Biochemist: How does a binder grip a helical surface where small alanines lie among larger hydrophobic residues, with charges at the edges? That is the problem posed by this site on the GAF domain of DevS/DosS, an oxygen-sensing histidine kinase of Mycobacterium tuberculosis.

The target sequence is: DLEATLRAIVHSATSLVDARYGAMEVHDRQHRVLHFVYEGIDEETVRRIGHLPKGLGVIGLLIEDPKPLRLDDVSAHPASIGFPPYHPPMRTFLGVPVRVRDESFGTLYLTDKTNGQPFSDDDEVLVQALAAAAGIAV

The starting 86-residue minibinder is: MAKMILFIARDLMENAGKDLRELLEEAKKEGDEALMEKAKKFFRELAEIIGNILDDVGRKNPELQKEYDEFMKKLNEGLDLIKEFD

Structural biologist: Every structure and outcome here is computed, with no laboratory measurement behind it. Substitutions are always in the binder, and each candidate is compared with the parent sequence, the best design up to that point.

Biochemist: Do aspartate 19 to leucine, leucine 46 to methionine and isoleucine 50 to tyrosine make a weaker or stronger partner?

Structural biologist: Far weaker, by prediction. On helix 1, Leu19 keeps target Val125 and adds Leu126. On helix 2, Met46 still meets target Ala129 and Leu130, while Tyr50 adds a hydrogen bond to the Ala133 backbone and reaches Ile136. Binder Leu23 loses target Asp122, but the contacts hardly explain such a drop.

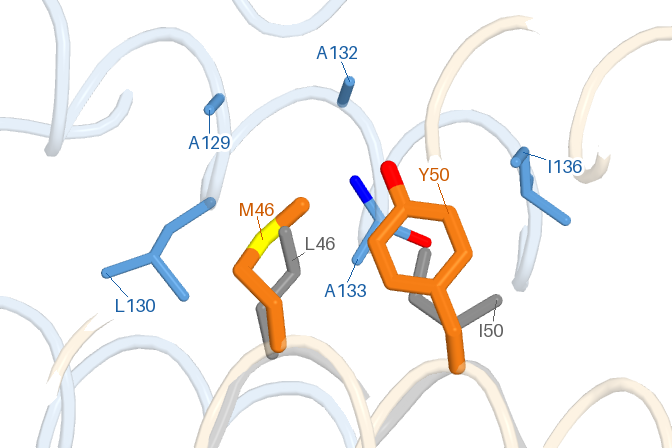
Isoleucine 50 to tyrosine and leucine 46 to methionine, with old side chains gray, new ones orange, and target residues including Leu130, Ala133 and Ile136 blue. The close-ups each come from a single predicted structure, whose polar contacts are dashed; the text counts only contacts that most of the models share.

Biochemist: Might leucine 12 to tryptophan, leucine 23 to tyrosine and isoleucine 53 to proline weaken binding?

Structural biologist: Yes, predicted binding is much weaker, with no reliable placement. The original residues meet target Ala132, Asp122, and Thr5 with Ala137, respectively. Proline may disrupt helix 2, and tryptophan may crowd Ala132.

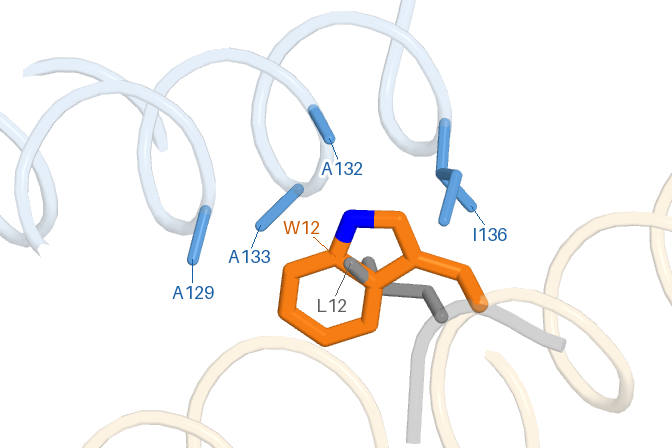
Leucine 12 to tryptophan, with target Ala129, Ala132 and Ala133.

Biochemist: Is the binder worse after methionine 4 to glutamate, lysine 38 to arginine and isoleucine 50 to threonine?

Structural biologist: No, it is predicted to bind slightly better, and becomes the parent sequence. On helix 1, Glu4 forms a salt bridge with target Arg101, which methionine only grazes. On helix 2, Arg38 keeps the bridge to target Asp123 and adds a hydrogen bond to the Leu16 backbone, while Thr50 largely withdraws from Ala133. The new polar contacts may outweigh that lost packing.

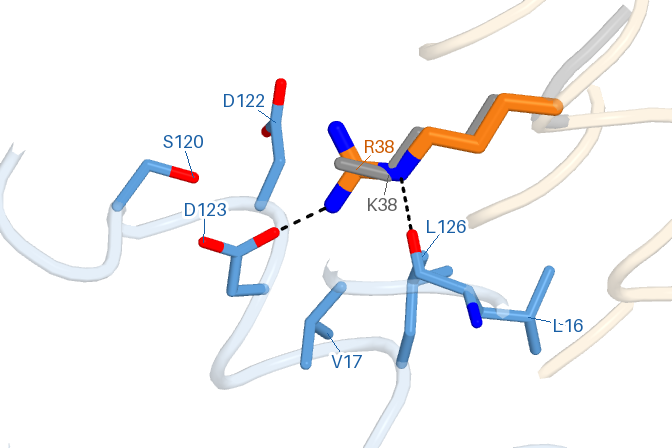
Lysine 38 to arginine, with target Leu16, Asp123 and Leu126.

Biochemist: Is it weaker or stronger with glutamate 4 to aspartate, aspartate 19 to tyrosine and lysine 41 to histidine?

Structural biologist: Much weaker, as modelled. Asp4 retains the bridge to target Arg101, and Tyr19 gains a hydrogen bond to Asp122. However, His41 on helix 2 loses lysine's bond to target Ser15, and binder Leu23 and Arg38 stop packing against Asp122 and Leu126, respectively. Those losses may dominate.

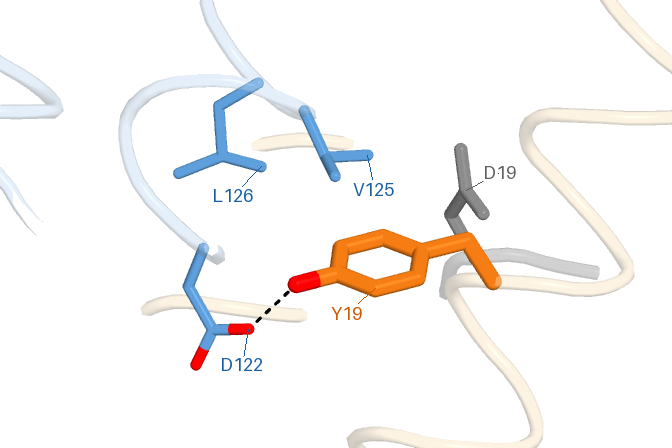
Aspartate 19 to tyrosine, with target Asp122, Val125 and Leu126.

Biochemist: I wonder whether aspartate 11 to glutamate, leucine 23 to methionine and lysine 41 to arginine weaken it.

Structural biologist: The prediction is about equivalent, so the parent sequence stays. Position 11 on helix 1 has no consistent partner either way, Met23 trades target Asp122 for Leu126, and Arg41 reproduces lysine's contacts with target Ser15 and Leu16.

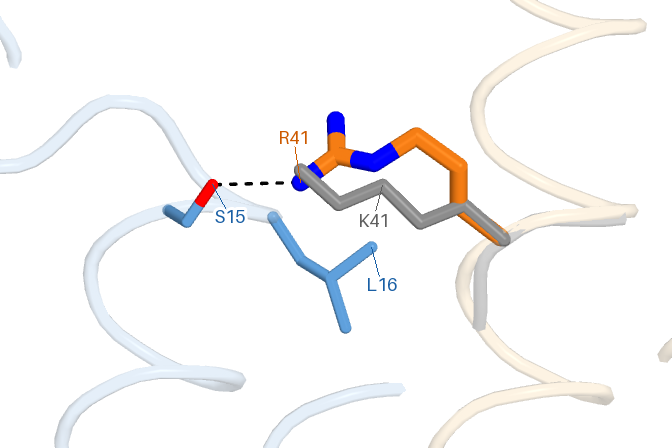
Lysine 41 to arginine, with target Ser15 and Leu16.

Biochemist: Is binding worse after leucine 23 to arginine, arginine 38 to lysine and isoleucine 53 to tryptophan?

Structural biologist: Yes, far worse in the prediction, and the new contacts are uncertain. The starting design accommodates Lys38, so suspicion falls on the other two. Tryptophan may be too broad for isoleucine's place against target Thr5 and Ala137.

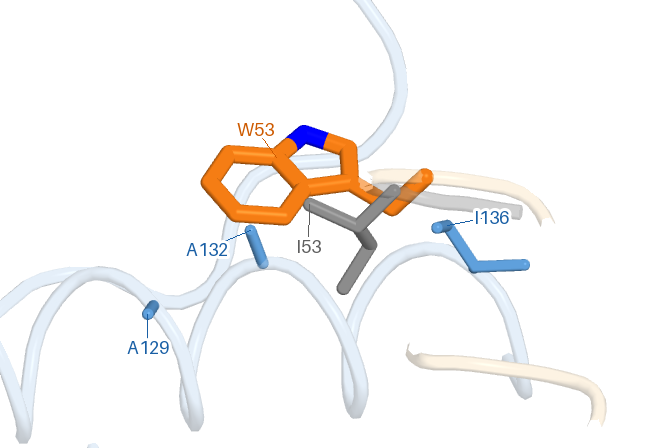
Isoleucine 53 to tryptophan, with the old binder overlaid on the new pose and target Ala129, Ala132 and Ile136.

Biochemist: Do arginine 38 to lysine, phenylalanine 42 to tryptophan and isoleucine 53 to methionine give a weaker or stronger candidate?

Structural biologist: Slightly stronger, by prediction, and all three helix 2 substitutions carry forward. Trp42 preserves the packing against target Leu16, Leu126 and Ala129 and hydrogen-bonds to the Leu126 backbone, which phenylalanine's ring cannot do. Flexible Met53 keeps target Thr5 and Ala137 and adds Ala133 and Ile136. Lys38 gives up the bond to target Leu16 but still pairs with Asp123.

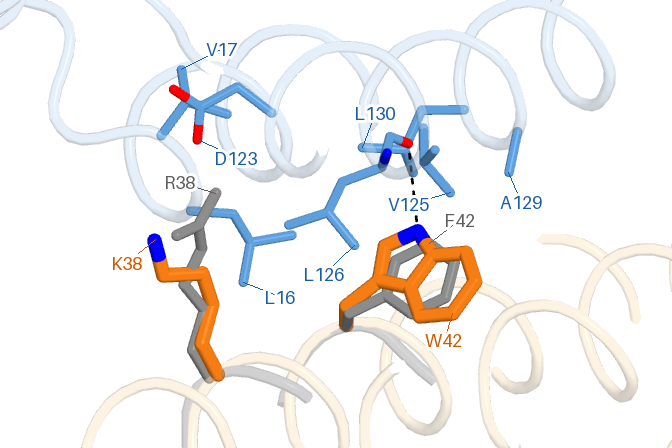
Arginine 38 to lysine and phenylalanine 42 to tryptophan, with target Leu16, Asp123, Leu126 and Ala129.

Biochemist: Might isoleucine 5 to lysine, leucine 23 to phenylalanine and lysine 41 to arginine make it weaker?

Structural biologist: It is predicted to be stronger, in fact, and becomes the parent sequence. On helix 1, Lys5 packs against target Ile136 and hydrogen-bonds to its backbone, where isoleucine scarcely reaches. Phe23 extends beyond target Asp122 to cover Val125 and Leu126, a plausible fit for a broad nonpolar ring. Arg41 adds a bond to the target Ser15 backbone. No one substitution can take the credit.

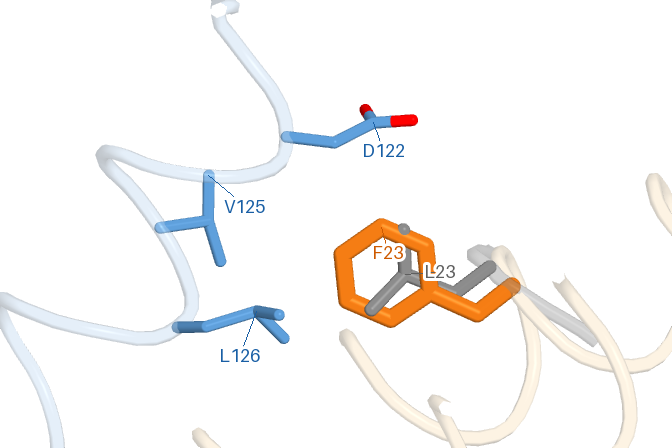
Leucine 23 to phenylalanine, with target Asp122, Val125 and Leu126.

Biochemist: Is it worse after aspartate 19 to threonine, glutamate 26 to arginine and lysine 73 to glutamate?

Structural biologist: No, computed binding is about the same, and none is kept. Arg26 on helix 1 gains a salt bridge to target Asp122, perhaps offset by Thr19 retreating from target Val125 and Lys38 losing target Leu16. Position 73, on helix 3, has no lasting contact either way.

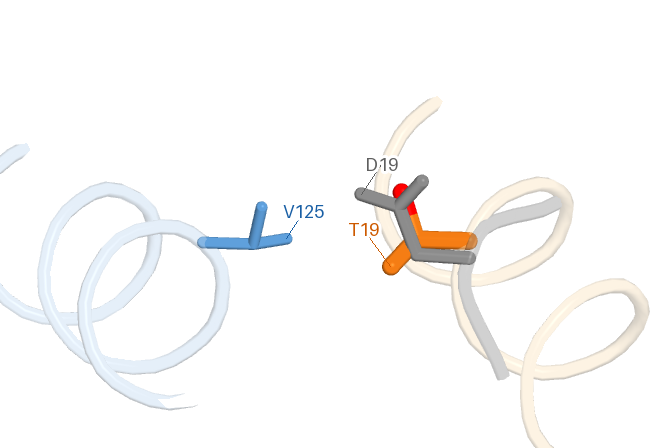
Aspartate 19 to threonine, with target Val125.

Biochemist: Which way do isoleucine 8 to alanine, methionine 53 to leucine and arginine 59 to glutamate move it?

Structural biologist: Apparently neither way in the prediction, so the parent sequence stands. Even small Ala8 on helix 1 reaches target Ile136. Leu53 keeps target Ala137 and exchanges Ile136 for Thr5, while binder Leu12 picks up Ile136, possibly compensating. Position 59 on helix 2 remains without a regular partner.

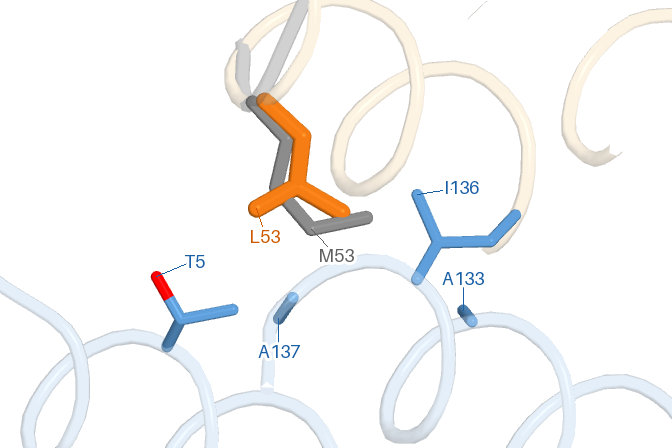
Methionine 53 to leucine, with target Thr5, Ile136 and Ala137.

Biochemist: Could phenylalanine 23 to histidine, arginine 41 to tryptophan and threonine 50 to leucine weaken it?

Structural biologist: Yes, predicted binding falls sharply, and no trustworthy pose emerges. Polar histidine may cover target Val125 and Leu126 poorly, tryptophan may forfeit the Ser15 bond, and leucine adds bulk near Ala133. Their effects cannot be separated.

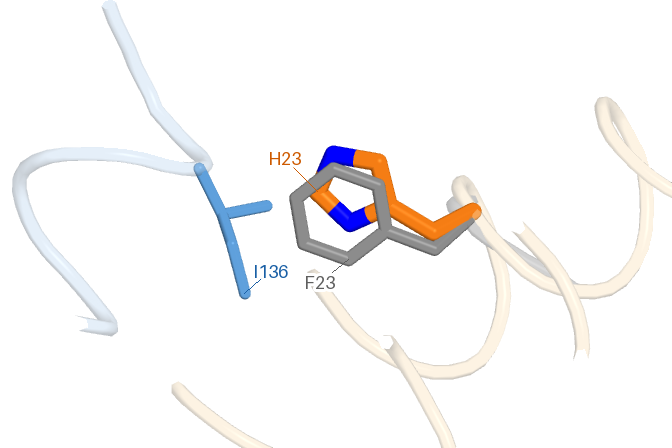
Phenylalanine 23 to histidine, with the old binder overlaid on the new pose and target Ile136.

Biochemist: Does it bind worse with lysine 5 to valine, leucine 12 to asparagine and arginine 41 to tyrosine?

Structural biologist: Yes, it is expected to bind far worse. Leu12 on helix 1 covers target Ala129, Ala132 and Ala133, whereas Asn12 only brushes Ala132 and Ile136; a polar amide probably suits those methyl groups badly. Val5 and Tyr41 also lose the bonds to the target backbone at Ile136 and Ser15, and binder Ile8 loses Ile136.

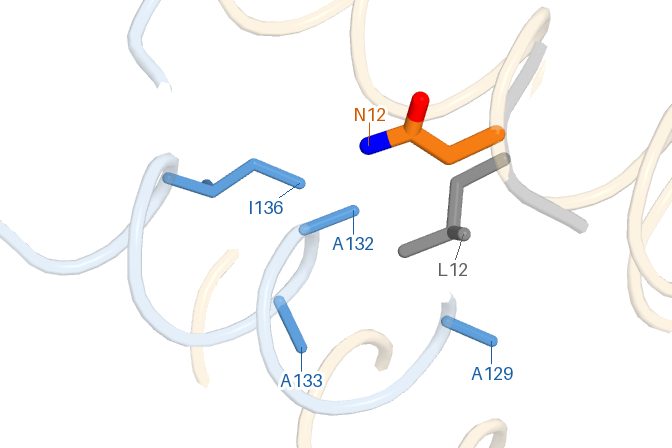
Leucine 12 to asparagine, with target Ala129, Ala132, Ala133 and Ile136.

Biochemist: Is a candidate with glutamate 4 to serine, arginine 41 to leucine and isoleucine 49 to glycine weaker or stronger?

Structural biologist: Far weaker as modelled, and it sits differently. Ser4 loses target Arg101, and Leu41 loses target Ser15 and Leu16. Ile49 rests against target Ile9, but Gly49 merely skims Val125 and Leu126. Glycine removes a hydrophobic side chain and may also loosen helix 2.

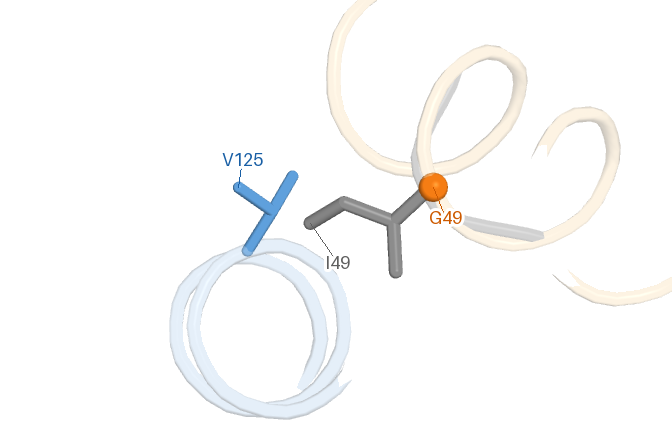
Isoleucine 49 to glycine, with the old binder overlaid on the new pose and target Val125.

Biochemist: I wonder whether tryptophan 42 to phenylalanine, glutamate 45 to histidine and methionine 53 to phenylalanine weaken it.

Structural biologist: Yes, the prediction is weaker. Phe42 keeps its packing but loses the bond to the target Leu126 backbone. His45, also on helix 2, still hydrogen-bonds to target Ser12, and Phe53 adds target Thr5. The missing bond may matter, although it is not isolated here.

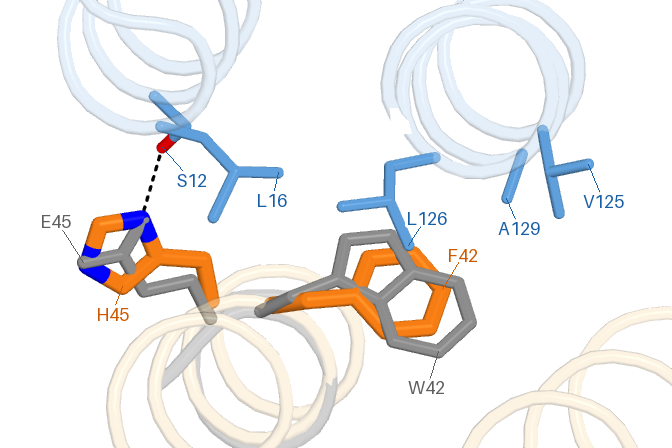
Tryptophan 42 to phenylalanine and glutamate 45 to histidine, with target Ser12, Leu16 and Leu126.

Biochemist: Is it worse after isoleucine 8 to alanine, alanine 16 to serine and leucine 35 to phenylalanine?

Structural biologist: No, predicted binding is similar, so nothing carries forward. Ala8 retains target Ile136, binder Ser16 on helix 1 grazes target Ala129, and Phe35 on helix 2 leans more fully against target Asp122. Binder Lys38 gains bonds to target Leu16 and Asp18 while Arg41 loses its Ser15 backbone bond, perhaps an even trade.

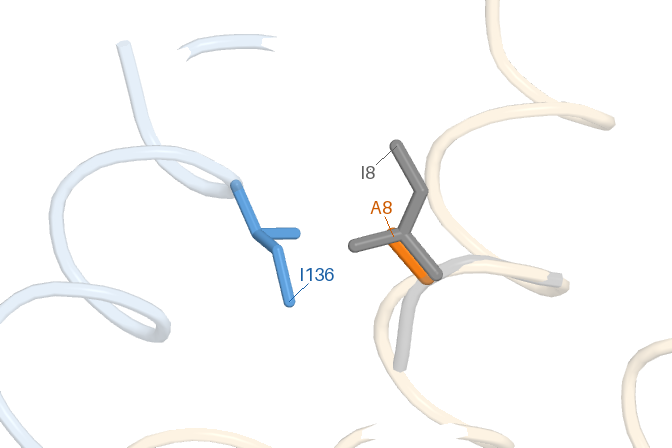
Isoleucine 8 to alanine, with target Ile136.

Biochemist: Do aspartate 19 to phenylalanine, tryptophan 42 to leucine and methionine 53 to tyrosine weaken or strengthen it?

Structural biologist: They greatly weaken computed binding, leaving the placement uncertain. Leucine cannot supply tryptophan's hydrogen bond to target Leu126, and the new rings may fit poorly beside Val125 at one end of the site and Ile136 and Ala137 at the other.

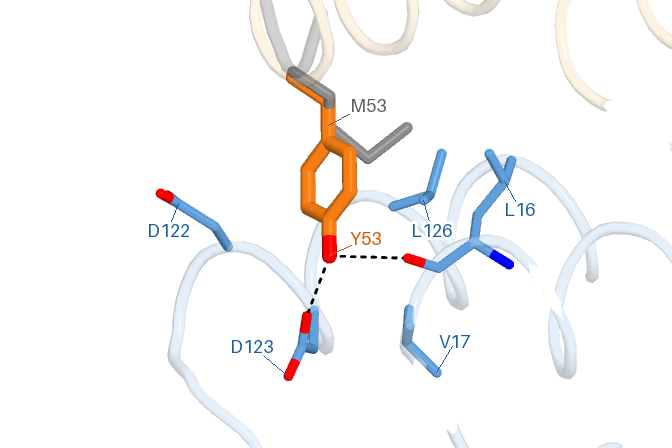
Methionine 53 to tyrosine, with the old binder overlaid on the new pose and target Leu16, Asp122, Asp123 and Leu126.

Biochemist: Might phenylalanine 23 to leucine, leucine 35 to phenylalanine and methionine 53 to leucine make it weaker?

Structural biologist: Not weaker, just about equivalent in the prediction, so the parent sequence stays. Leu23 gives up target Val125 and Leu126, and Arg41 its Ser15 backbone bond. In possible compensation, Phe35 meets target Asp122, Leu53 adds target Thr5, and Lys38 bonds to target Leu16 and Asp18.

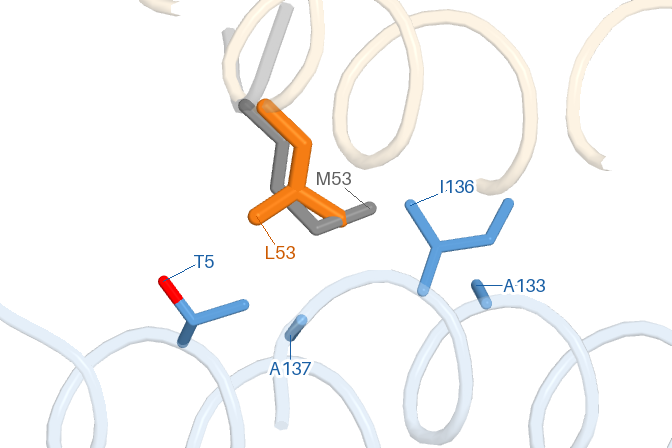
Methionine 53 to leucine, with target Thr5, Ala133, Ile136 and Ala137.

Biochemist: Which candidate ranks highest overall?

Structural biologist: The one carrying Glu4, Lys5, Phe23, Arg41, Trp42, Thr50 and Met53. It is predicted to bind far better than the start, with a confidently modelled interface.

Its sequence is: MAKEKLFIARDLMENAGKDLREFLEEAKKEGDEALMEKAKRWFRELAEITGNMLDDVGRKNPELQKEYDEFMKKLNEGLDLIKEFD

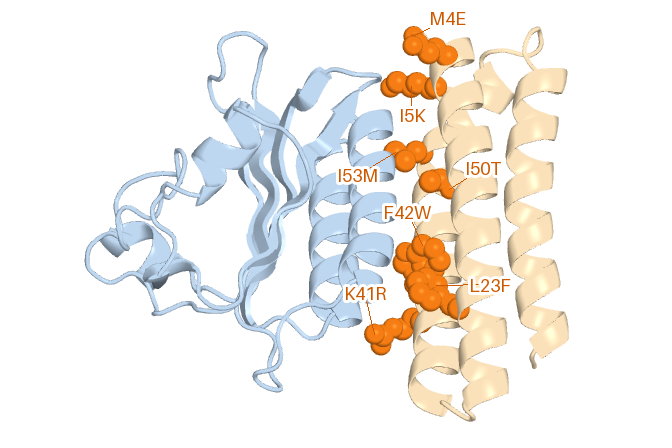
The whole final complex, with the target pale blue, the binder pale orange and side chains that differ from the start as orange spheres.

Biochemist: So what does this target want from a binder?

Structural biologist: The predictions favor a hydrophobic core spread over two helices. Binder Leu12 covers target Ala129, Ala132 and Ala133, Leu46 meets target Leu130, and Ile49 meets target Ile9. Trp42 both packs against target Leu126 and bonds to its backbone. Phe23 covers target Val125 and Leu126, though leucine can serve alongside other substitutions, and position 53 suits methionine or leucine against target Ala137.

Around that core, they favor long polar side chains: binder Glu4 and Lys38 pair with target Arg101 and Asp123, while binder Lys5, Arg41 and Glu45 hydrogen-bond to target Ile136, Ser15 and Ser12, respectively.

They disfavor candidates with proline or aromatic rings at binder position 53, large hydrophobic residues at 19, tryptophan or asparagine at 12, glycine at 49, or the loss of lysine or arginine at 41. Because the substitutions come in groups, each of these preferences remains an inference.